# Antibody variants against a bacterial XRE family transcriptional regulator

Our target was an XRE family transcriptional regulator from bacteria: MWGLGKKRTKLGKFLDKHGRTQQELAKAAGVNKETVSKACSDPDYSPTVKTLSKLMKALRKLDSNVKAEDFFDI

Our starting antibody Fv, with each chain numbered sequentially, was this: VH: QLQLQESGPGLVKPSETLTLTCTVSGGSVSKSTYLSVWIRQPPGKGLEWIGHIDSDGDTNYNPSLKSRVTVSVDTSKNQFSLKLNSVAATDTALYYCARLERIPGEGRRYIWGQGTLVTVSS VL: QSALTQPASVSGSPGQSITISCTGTSSNIGFFNLVSWYQQHPGKAPELMIYKVSKRPSGVSDRFSGSKSGNTASLTISGLQAEDEADYYCSSLDLDLRLVFGGGTKLTVL

The predicted pose of the binder on its target:
Amino acid sequence: MWGLGKKRTKLGKFLDKHGRTQQELAKAAGVNKETVSKACSDPDYSPTVKTLSKLMKALRKLDSNVKAEDFFDI
Amino acid sequence: QLQLQESGPGLVKPSETLTLTCTVSGGSVSKSTYLSVWIRQPPGKGLEWIGHIDSDGDTNYNPSLKSRVTVSVDTSKNQFSLKLNSVAATDTALYYCARLERIPGEGRRYIWGQGTLVTVSS
Amino acid sequence: QSALTQPASVSGSPGQSITISCTGTSSNIGFFNLVSWYQQHPGKAPELMIYKVSKRPSGVSDRFSGSKSGNTASLTISGLQAEDEADYYCSSLDLDLRLVFGGGTKLTVL
């Protein structure tokens, strides 16, 4: 039995496309690694508005045009 | 049904501290997704955000008021409060409390209190 | 100055449609879909008409609709009625979690 590929949310796919790790995002956003891991793998994850703000400020350094709804249902 | 009710004095003298309390009923103040917010509207003018406190106790204030404002929470009473120091006539306004709530089936929206008029006068 | 720009006034005749604009930035209107519109009659608290850009709370007429494009949100009121005469405010949550408001628009029904 081969291992299944990691499930990727829109955020997870965005990081992969930009060649960034979850740990790099966690550091840049000031958010713990477990939270970023959930955001990248759990399609039901819904961040607090505070966590969303931190994540999106960091993500906008990669692409200044991203919006909250590109990644999360808020 | 979630409801917010402002309480406090209707008249405050210049240079004193205005204290308002917002009582939350029909819901919980302890959930981590909420923002508890104070807003005001001077007579004949628009709405002005005063500040908020989140469920972690972190505050954010309007820069024009930041030196005079404190927002706090009392979870045992299901209340949050506004203190505005050194009031002047320009602080006369309708004051509203509000909360950013996650409503099942609707998503996030603000629920407002009915407002309370505060007059600053000698 | 208001963080969100609205026209100071708009007018329309009974039965017509009007649109009120609310222009912000990529850090507020263009960032969250947390745009709200409030109706305020004189001496009354603001009443929520639209939230999350385009959603109506229970009890609000389907004559009220909302949309956004880029950094501009719009409130459209169709079939204008005399009771629609009021002040209208938009609001948005910005990236720094500040609640920002428009300066308000006075709607006159002629």

Every structure and binding outcome here came from computation, and nothing was measured.

## The heavy-chain CDR-H3 loop

Let's begin with heavy-chain R102Q, under which predicted binding to the target was preserved. This CDR-H3 arginine had only grazed target S46, and the glutamine made no lasting contact, so there was probably little to lose. The starting design remained the current lead.

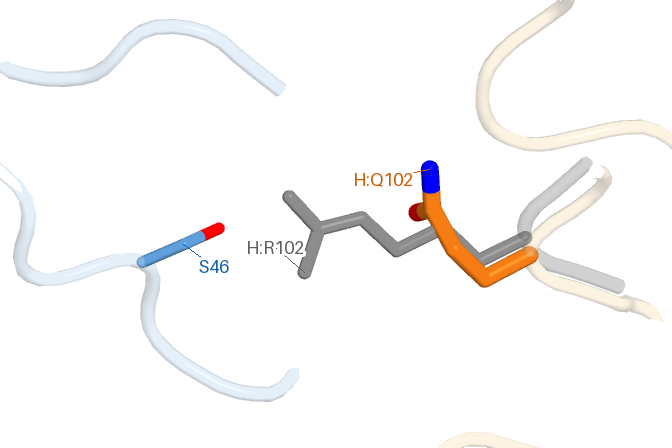
Heavy-chain R102Q is shown near target S46, with the old side chain gray, the new one orange and the target's residues blue. Throughout, dashed lines are the polar contacts of just the one model drawn; the description keeps to bonds found in a majority of the models.

## The light-chain loops

Once light-chain F32Y/N33R was introduced, the antibody became a far weaker binder in the prediction. In CDR-L1, F32 had rested against target L52 and A68, while N33 lay against target E69 and hydrogen-bonded to it through its own backbone. The variant could not be placed reliably on the target. Crowding by larger side chains was one possibility, but we could not separate the two mutations, and neither was kept.

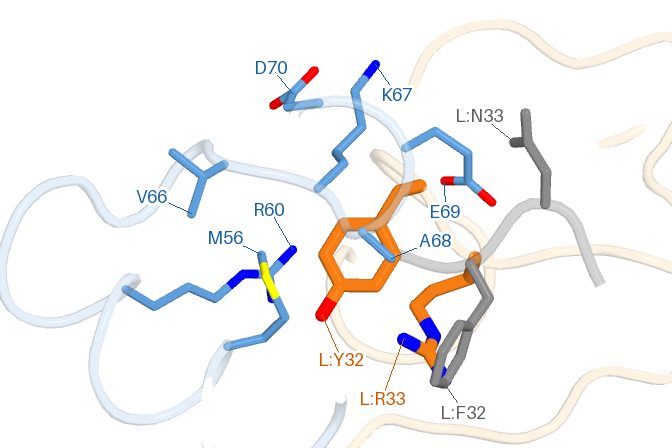
Light-chain F32Y/N33R is laid onto the earlier design's pose, beside target M56, R60 and V66 through D70.

Predicted affinity following light-chain L95I turned out higher. Both residues hydrogen-bonded to target S53 through the CDR-L3 backbone, and both leaned on target K57, although the isoleucine gave up the packing against S53. Those contacts did not explain the gain. Perhaps a side chain that branches closer to the backbone steadied the loop. This variant became the current lead.

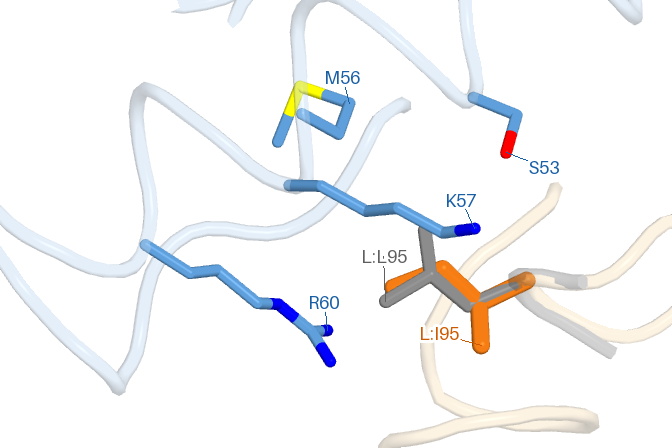
Light-chain L95I is shown with target S53, M56, K57 and R60.

With light-chain G30W/K52R in place, modelled binding was weaker than for the current lead. In CDR-L1, G30 had brushed target R60 and K67, and the much larger tryptophan merely brushed K67. In CDR-L2, the arginine kept the lysine's salt bridge to target D73 and its hydrogen bond to the backbone of target I74, and added packing against I74. Elsewhere, though, light-chain framework residue K68 lost its salt bridge to target E69. Either mutation could have been responsible, and both were dropped.

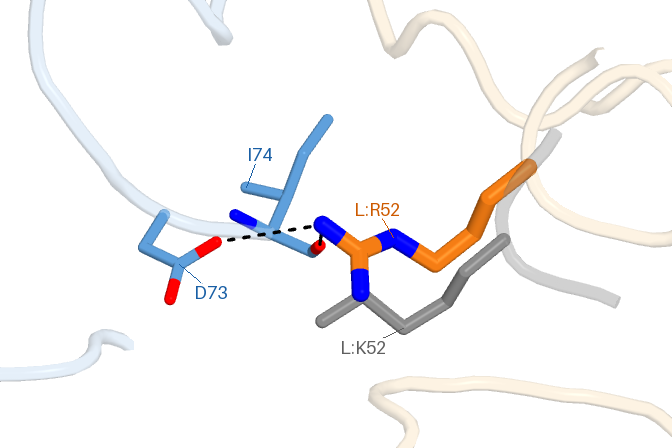
Light-chain K52R is shown with target D73 and I74.

## Around target V49 and K50

When the antibody underwent heavy-chain D58L, its complex with the target was predicted to form far less readily. D58 sat in an acidic cluster in CDR-H2, alongside heavy-chain D54 and D56, and formed a salt bridge with target K50. Leucine could lie against that lysine but could not balance its charge. The bridge from light-chain K68 to target E69 also disappeared. In this background, at least, the charge pairing seemed to matter, and the aspartate stayed.

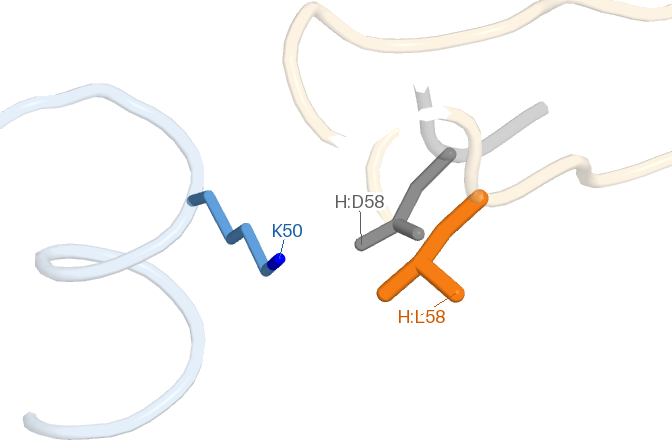
Heavy-chain D58L is shown with target K50.

A note on light-chain L34F: predicted binding went down. The leucine in CDR-L1 had touched target I74, and the phenylalanine reached target V49 and L52 as well. But its neighbour, light-chain F32, lost its own contact with I74. The added ring may have competed for limited space, a reminder that touching more of the target need not mean fitting it better. The leucine was retained.

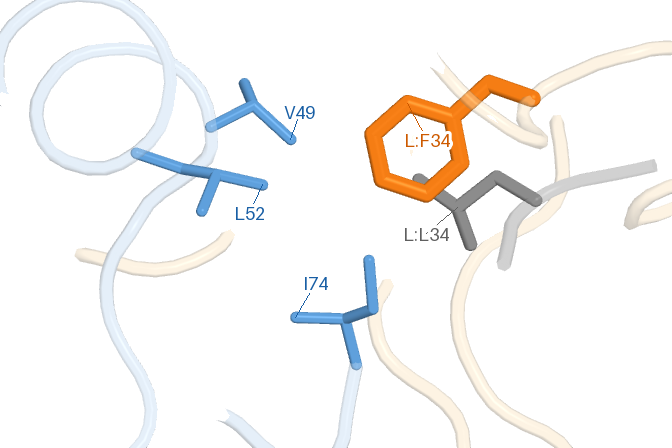
Light-chain L34F is shown with target V49, L52 and I74.

Computed binding to the target under heavy-chain D56W was severely impaired. Back in the acidic cluster of CDR-H2, an aspartate that had formed a salt bridge with target K50 gave way to a tryptophan that hardly reached it. The lost charge, the added bulk or both probably accounted for the drop, and the current lead stood.

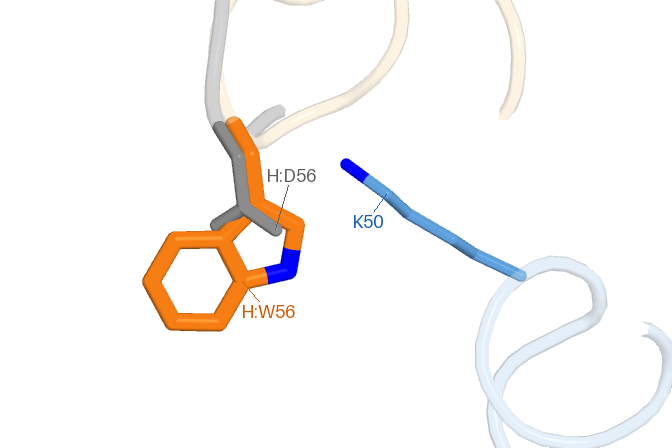
Heavy-chain D56W is shown with target K50.

## Along the target helix from V49 to R60

Once light-chain F31N was introduced, the antibody was expected to be a much weaker binder. This CDR-L1 ring had lain across target S53, M56 and R60. Asparagine kept the backbone-to-backbone hydrogen bond with target A68 and added a hydrogen bond to R60, while light-chain I95 picked up contact with M56. Apparently none of that replaced a broad nonpolar face against the helix, and the phenylalanine stayed.

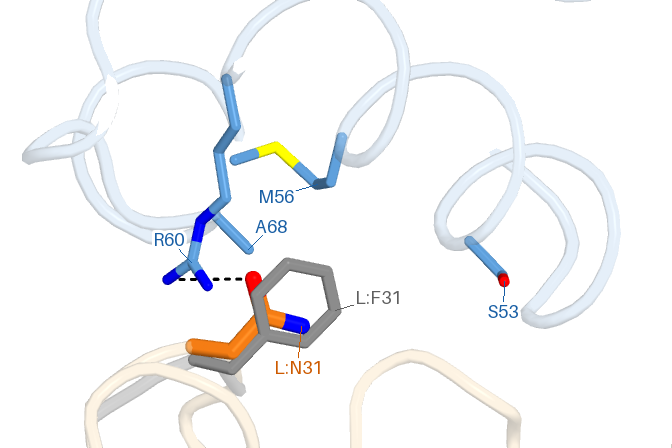
Light-chain F31N is shown with target S53, M56, R60 and A68.

Computed affinity following light-chain L97N turned out far lower. From CDR-L3, the leucine had nestled against target V49, K50 and S53. The variant gave no trustworthy arrangement of the complex, so we had no new contacts to inspect. Asparagine is fairly close to leucine in size but polar, which suggested that this spot needed a hydrophobic side chain. The mutation was not kept.

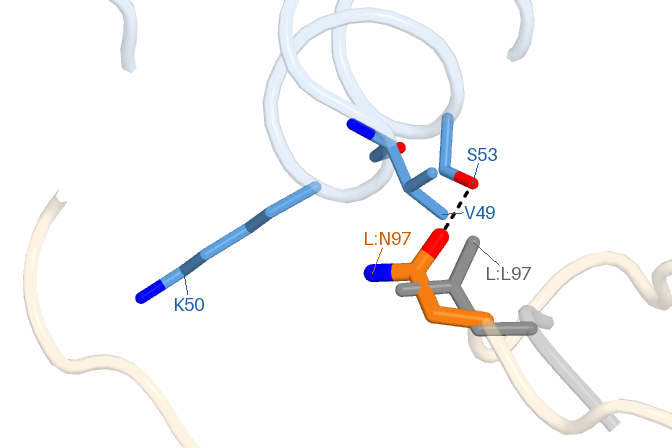
Light-chain L97N is shown with target V49, K50 and S53.

With heavy-chain T33D/Y34T in place, predicted binding was stronger than for the current lead. In CDR-H1, T33 had only skimmed target T48. The aspartate settled against T48 and hydrogen-bonded to the backbone of target V49, although heavy-chain L35 lost its packing on V49. Position 34 had no persistent contact before or after.

Why might that have helped? Backbone amides at the start of a helix often lack partners, and a carboxylate suits them well. That made D33 a plausible contributor, but neither mutation was tested alone. Both were carried into the new current lead.

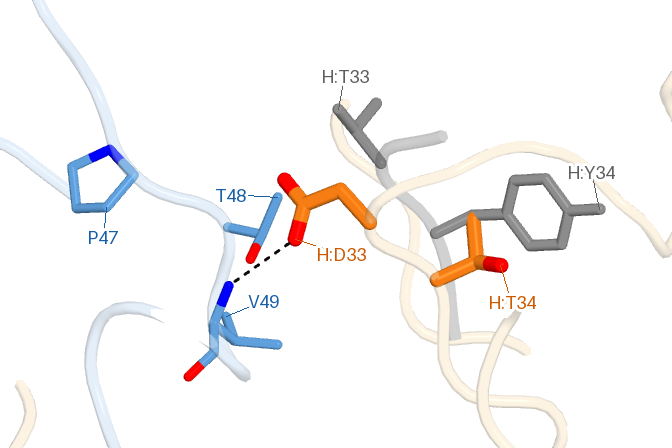
Heavy-chain T33D/Y34T is shown with target P47, T48 and V49.

When the antibody underwent light-chain D96S, the modelled complex formed about as readily. The salt bridge from this CDR-L3 position to target K57 became a hydrogen bond. Meanwhile, light-chain F31 gained packing against target A68, and light-chain I95 against target M56 and R60. Either those shifts compensated or the charge had been worth little. The current lead kept its aspartate.

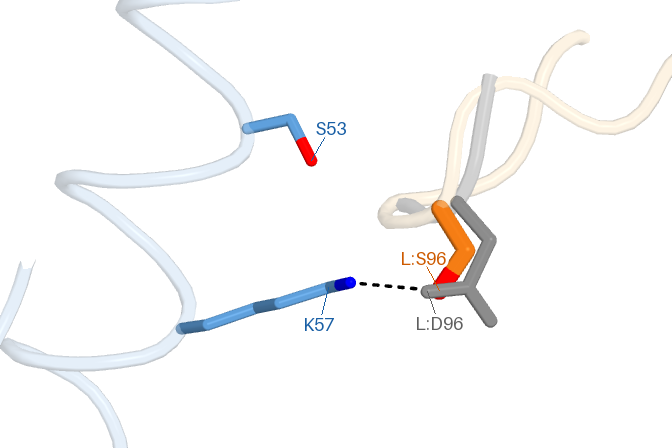
Light-chain D96S is shown with target S53 and K57.

## The patch around target L52 and A68

Now a note on light-chain F32A: predicted binding went up, by a large margin. The CDR-L1 phenylalanine had pressed against target L52, A68 and I74, whereas the alanine only grazed these and E69. But consider what happened around it. Light-chain G30 gained a backbone hydrogen bond to target R60, light-chain F31 traded its packing on R60 for target L52, and light-chain K52 regained a salt bridge to target D73.

A reasonable inference was that the ring had been holding its neighbours away from a better fit. That agreed with the poor prediction for the earlier pair containing F32Y, though the tyrosine was never isolated. The alanine variant became the current lead.

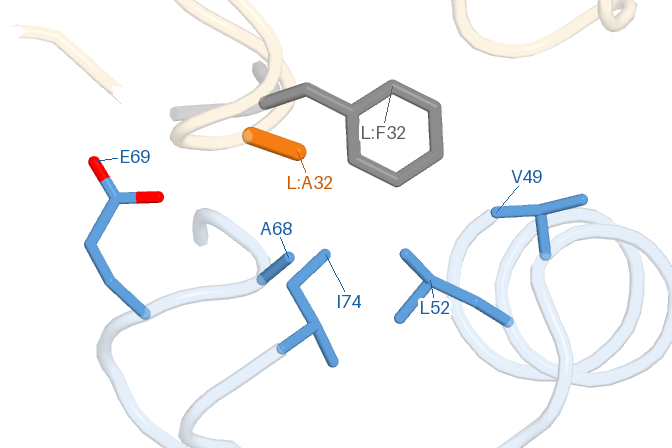
Light-chain F32A is shown with target V49, L52, A68, E69 and I74.

## Charged positions in and around the interface

Predicted binding under heavy-chain E106S/light-chain N28D was preserved. One mutation removed a negative charge from CDR-H3, and the other added one to CDR-L1. Neither position engaged the target consistently, before or after, which probably explained the indifference. The pair was not carried forward.

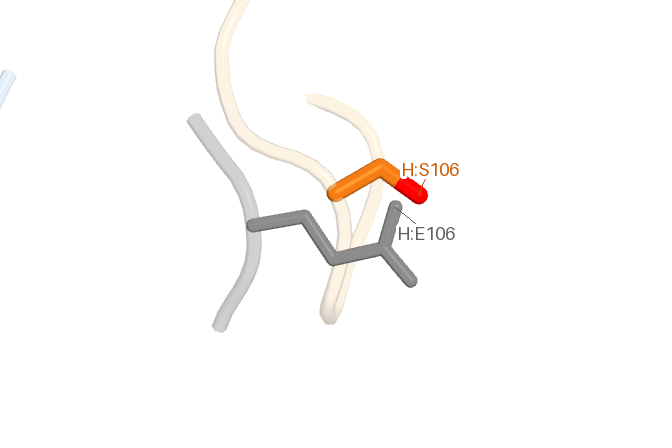
Heavy-chain E106S is shown, with no target residue close enough to draw.

Once light-chain D96E was introduced, the antibody became neither a tighter nor a weaker binder in the prediction. Glutamate, one carbon longer than aspartate, maintained the salt bridge to target K57. The flexible lysine could presumably accommodate either length, and the current lead did not change.

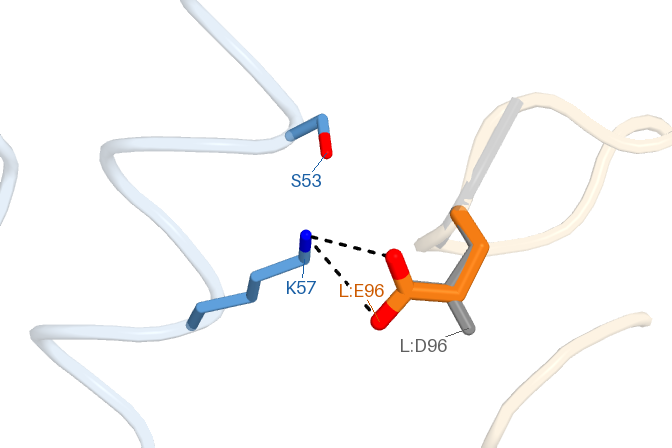
Light-chain D96E is shown with target S53 and K57.

When the current lead underwent heavy-chain D58L, a mutation we met earlier, its complex was predicted to form about as readily. The salt bridge to target K50 was lost again, and now the leucine had no stable contact at all.

So the local contacts did not explain why a formerly costly mutation was tolerated. The antibody had since acquired heavy-chain T33D/Y34T and light-chain F32A, and a firmer hold elsewhere may have made this bridge dispensable. The aspartate nevertheless remained.

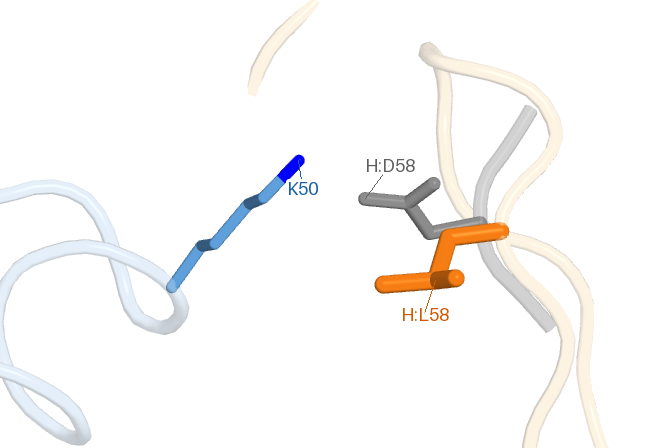
Heavy-chain D58L is shown beside target K50.

A note on light-chain D96L: computed binding stayed put. Leucine gave up the salt bridge to target K57 and made only glancing contact with target S53 and K57. Serine, glutamate and leucine had each done about as well as aspartate, so this bridge appeared to contribute little, as is common when water competes for the charges. The mutation was set aside.

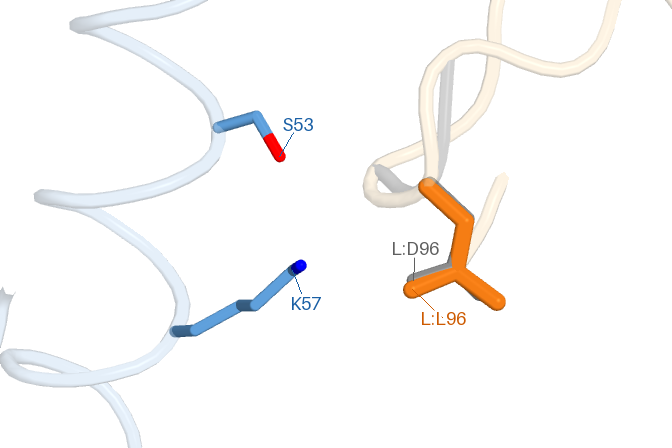
Light-chain D96L is shown with target S53 and K57.

## The whole interface

The best design in the series carried heavy-chain T33D/Y34T and light-chain F32A/L95I. It was predicted to bind far better than the starting design, and its interface was modelled with confidence.

Here is its sequence: VH: QLQLQESGPGLVKPSETLTLTCTVSGGSVSKSDTLSVWIRQPPGKGLEWIGHIDSDGDTNYNPSLKSRVTVSVDTSKNQFSLKLNSVAATDTALYYCARLERIPGEGRRYIWGQGTLVTVSS VL: QSALTQPASVSGSPGQSITISCTGTSSNIGFANLVSWYQQHPGKAPELMIYKVSKRPSGVSDRFSGSKSGNTASLTISGLQAEDEADYYCSSLDIDLRLVFGGGTKLTVL

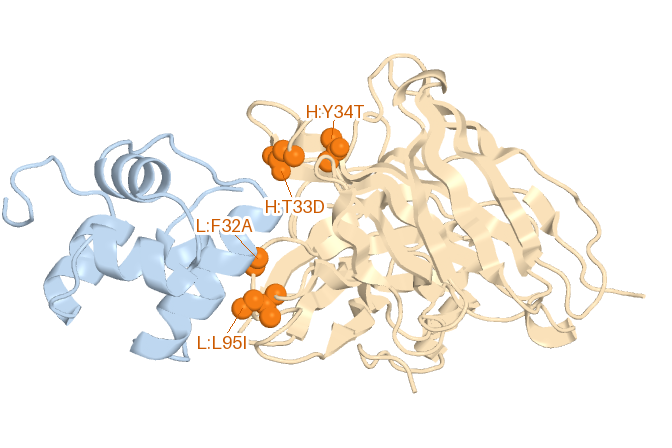
The whole final complex is shown with the target pale blue, the antibody pale orange and the side chains that differ from the start as orange spheres.

So what did this target want from a binder? On the heavy-chain side, the predictions favored acidic residues around target K50. Heavy-chain D54, D56 and D58 supplied them, though D54 was never varied and the need for D58 depended on the background. They also favored the heavy-chain D33 and T34 pair, with the aspartate meeting the backbone of target V49.

Along that helix, the predictions favored hydrophobic side chains: light-chain L97 against target V49, K50 and S53, an aromatic light-chain F31 against target L52 and M56, and light-chain I95 against target M56 and K57. Beside these, smaller did better, with alanine at light-chain position 32 and leucine at light-chain position 34 each preferred to phenylalanine. Light-chain K52 and K68 paired with target D73 and E69, although their individual worth was not isolated, and light-chain position 96 accepted acidic, polar and nonpolar residues alike.

What the predictions disfavored was making light-chain F31 or L97 polar, trading heavy-chain D56 for a bulky uncharged residue, and crowding extra rings into the space by target L52 and I74.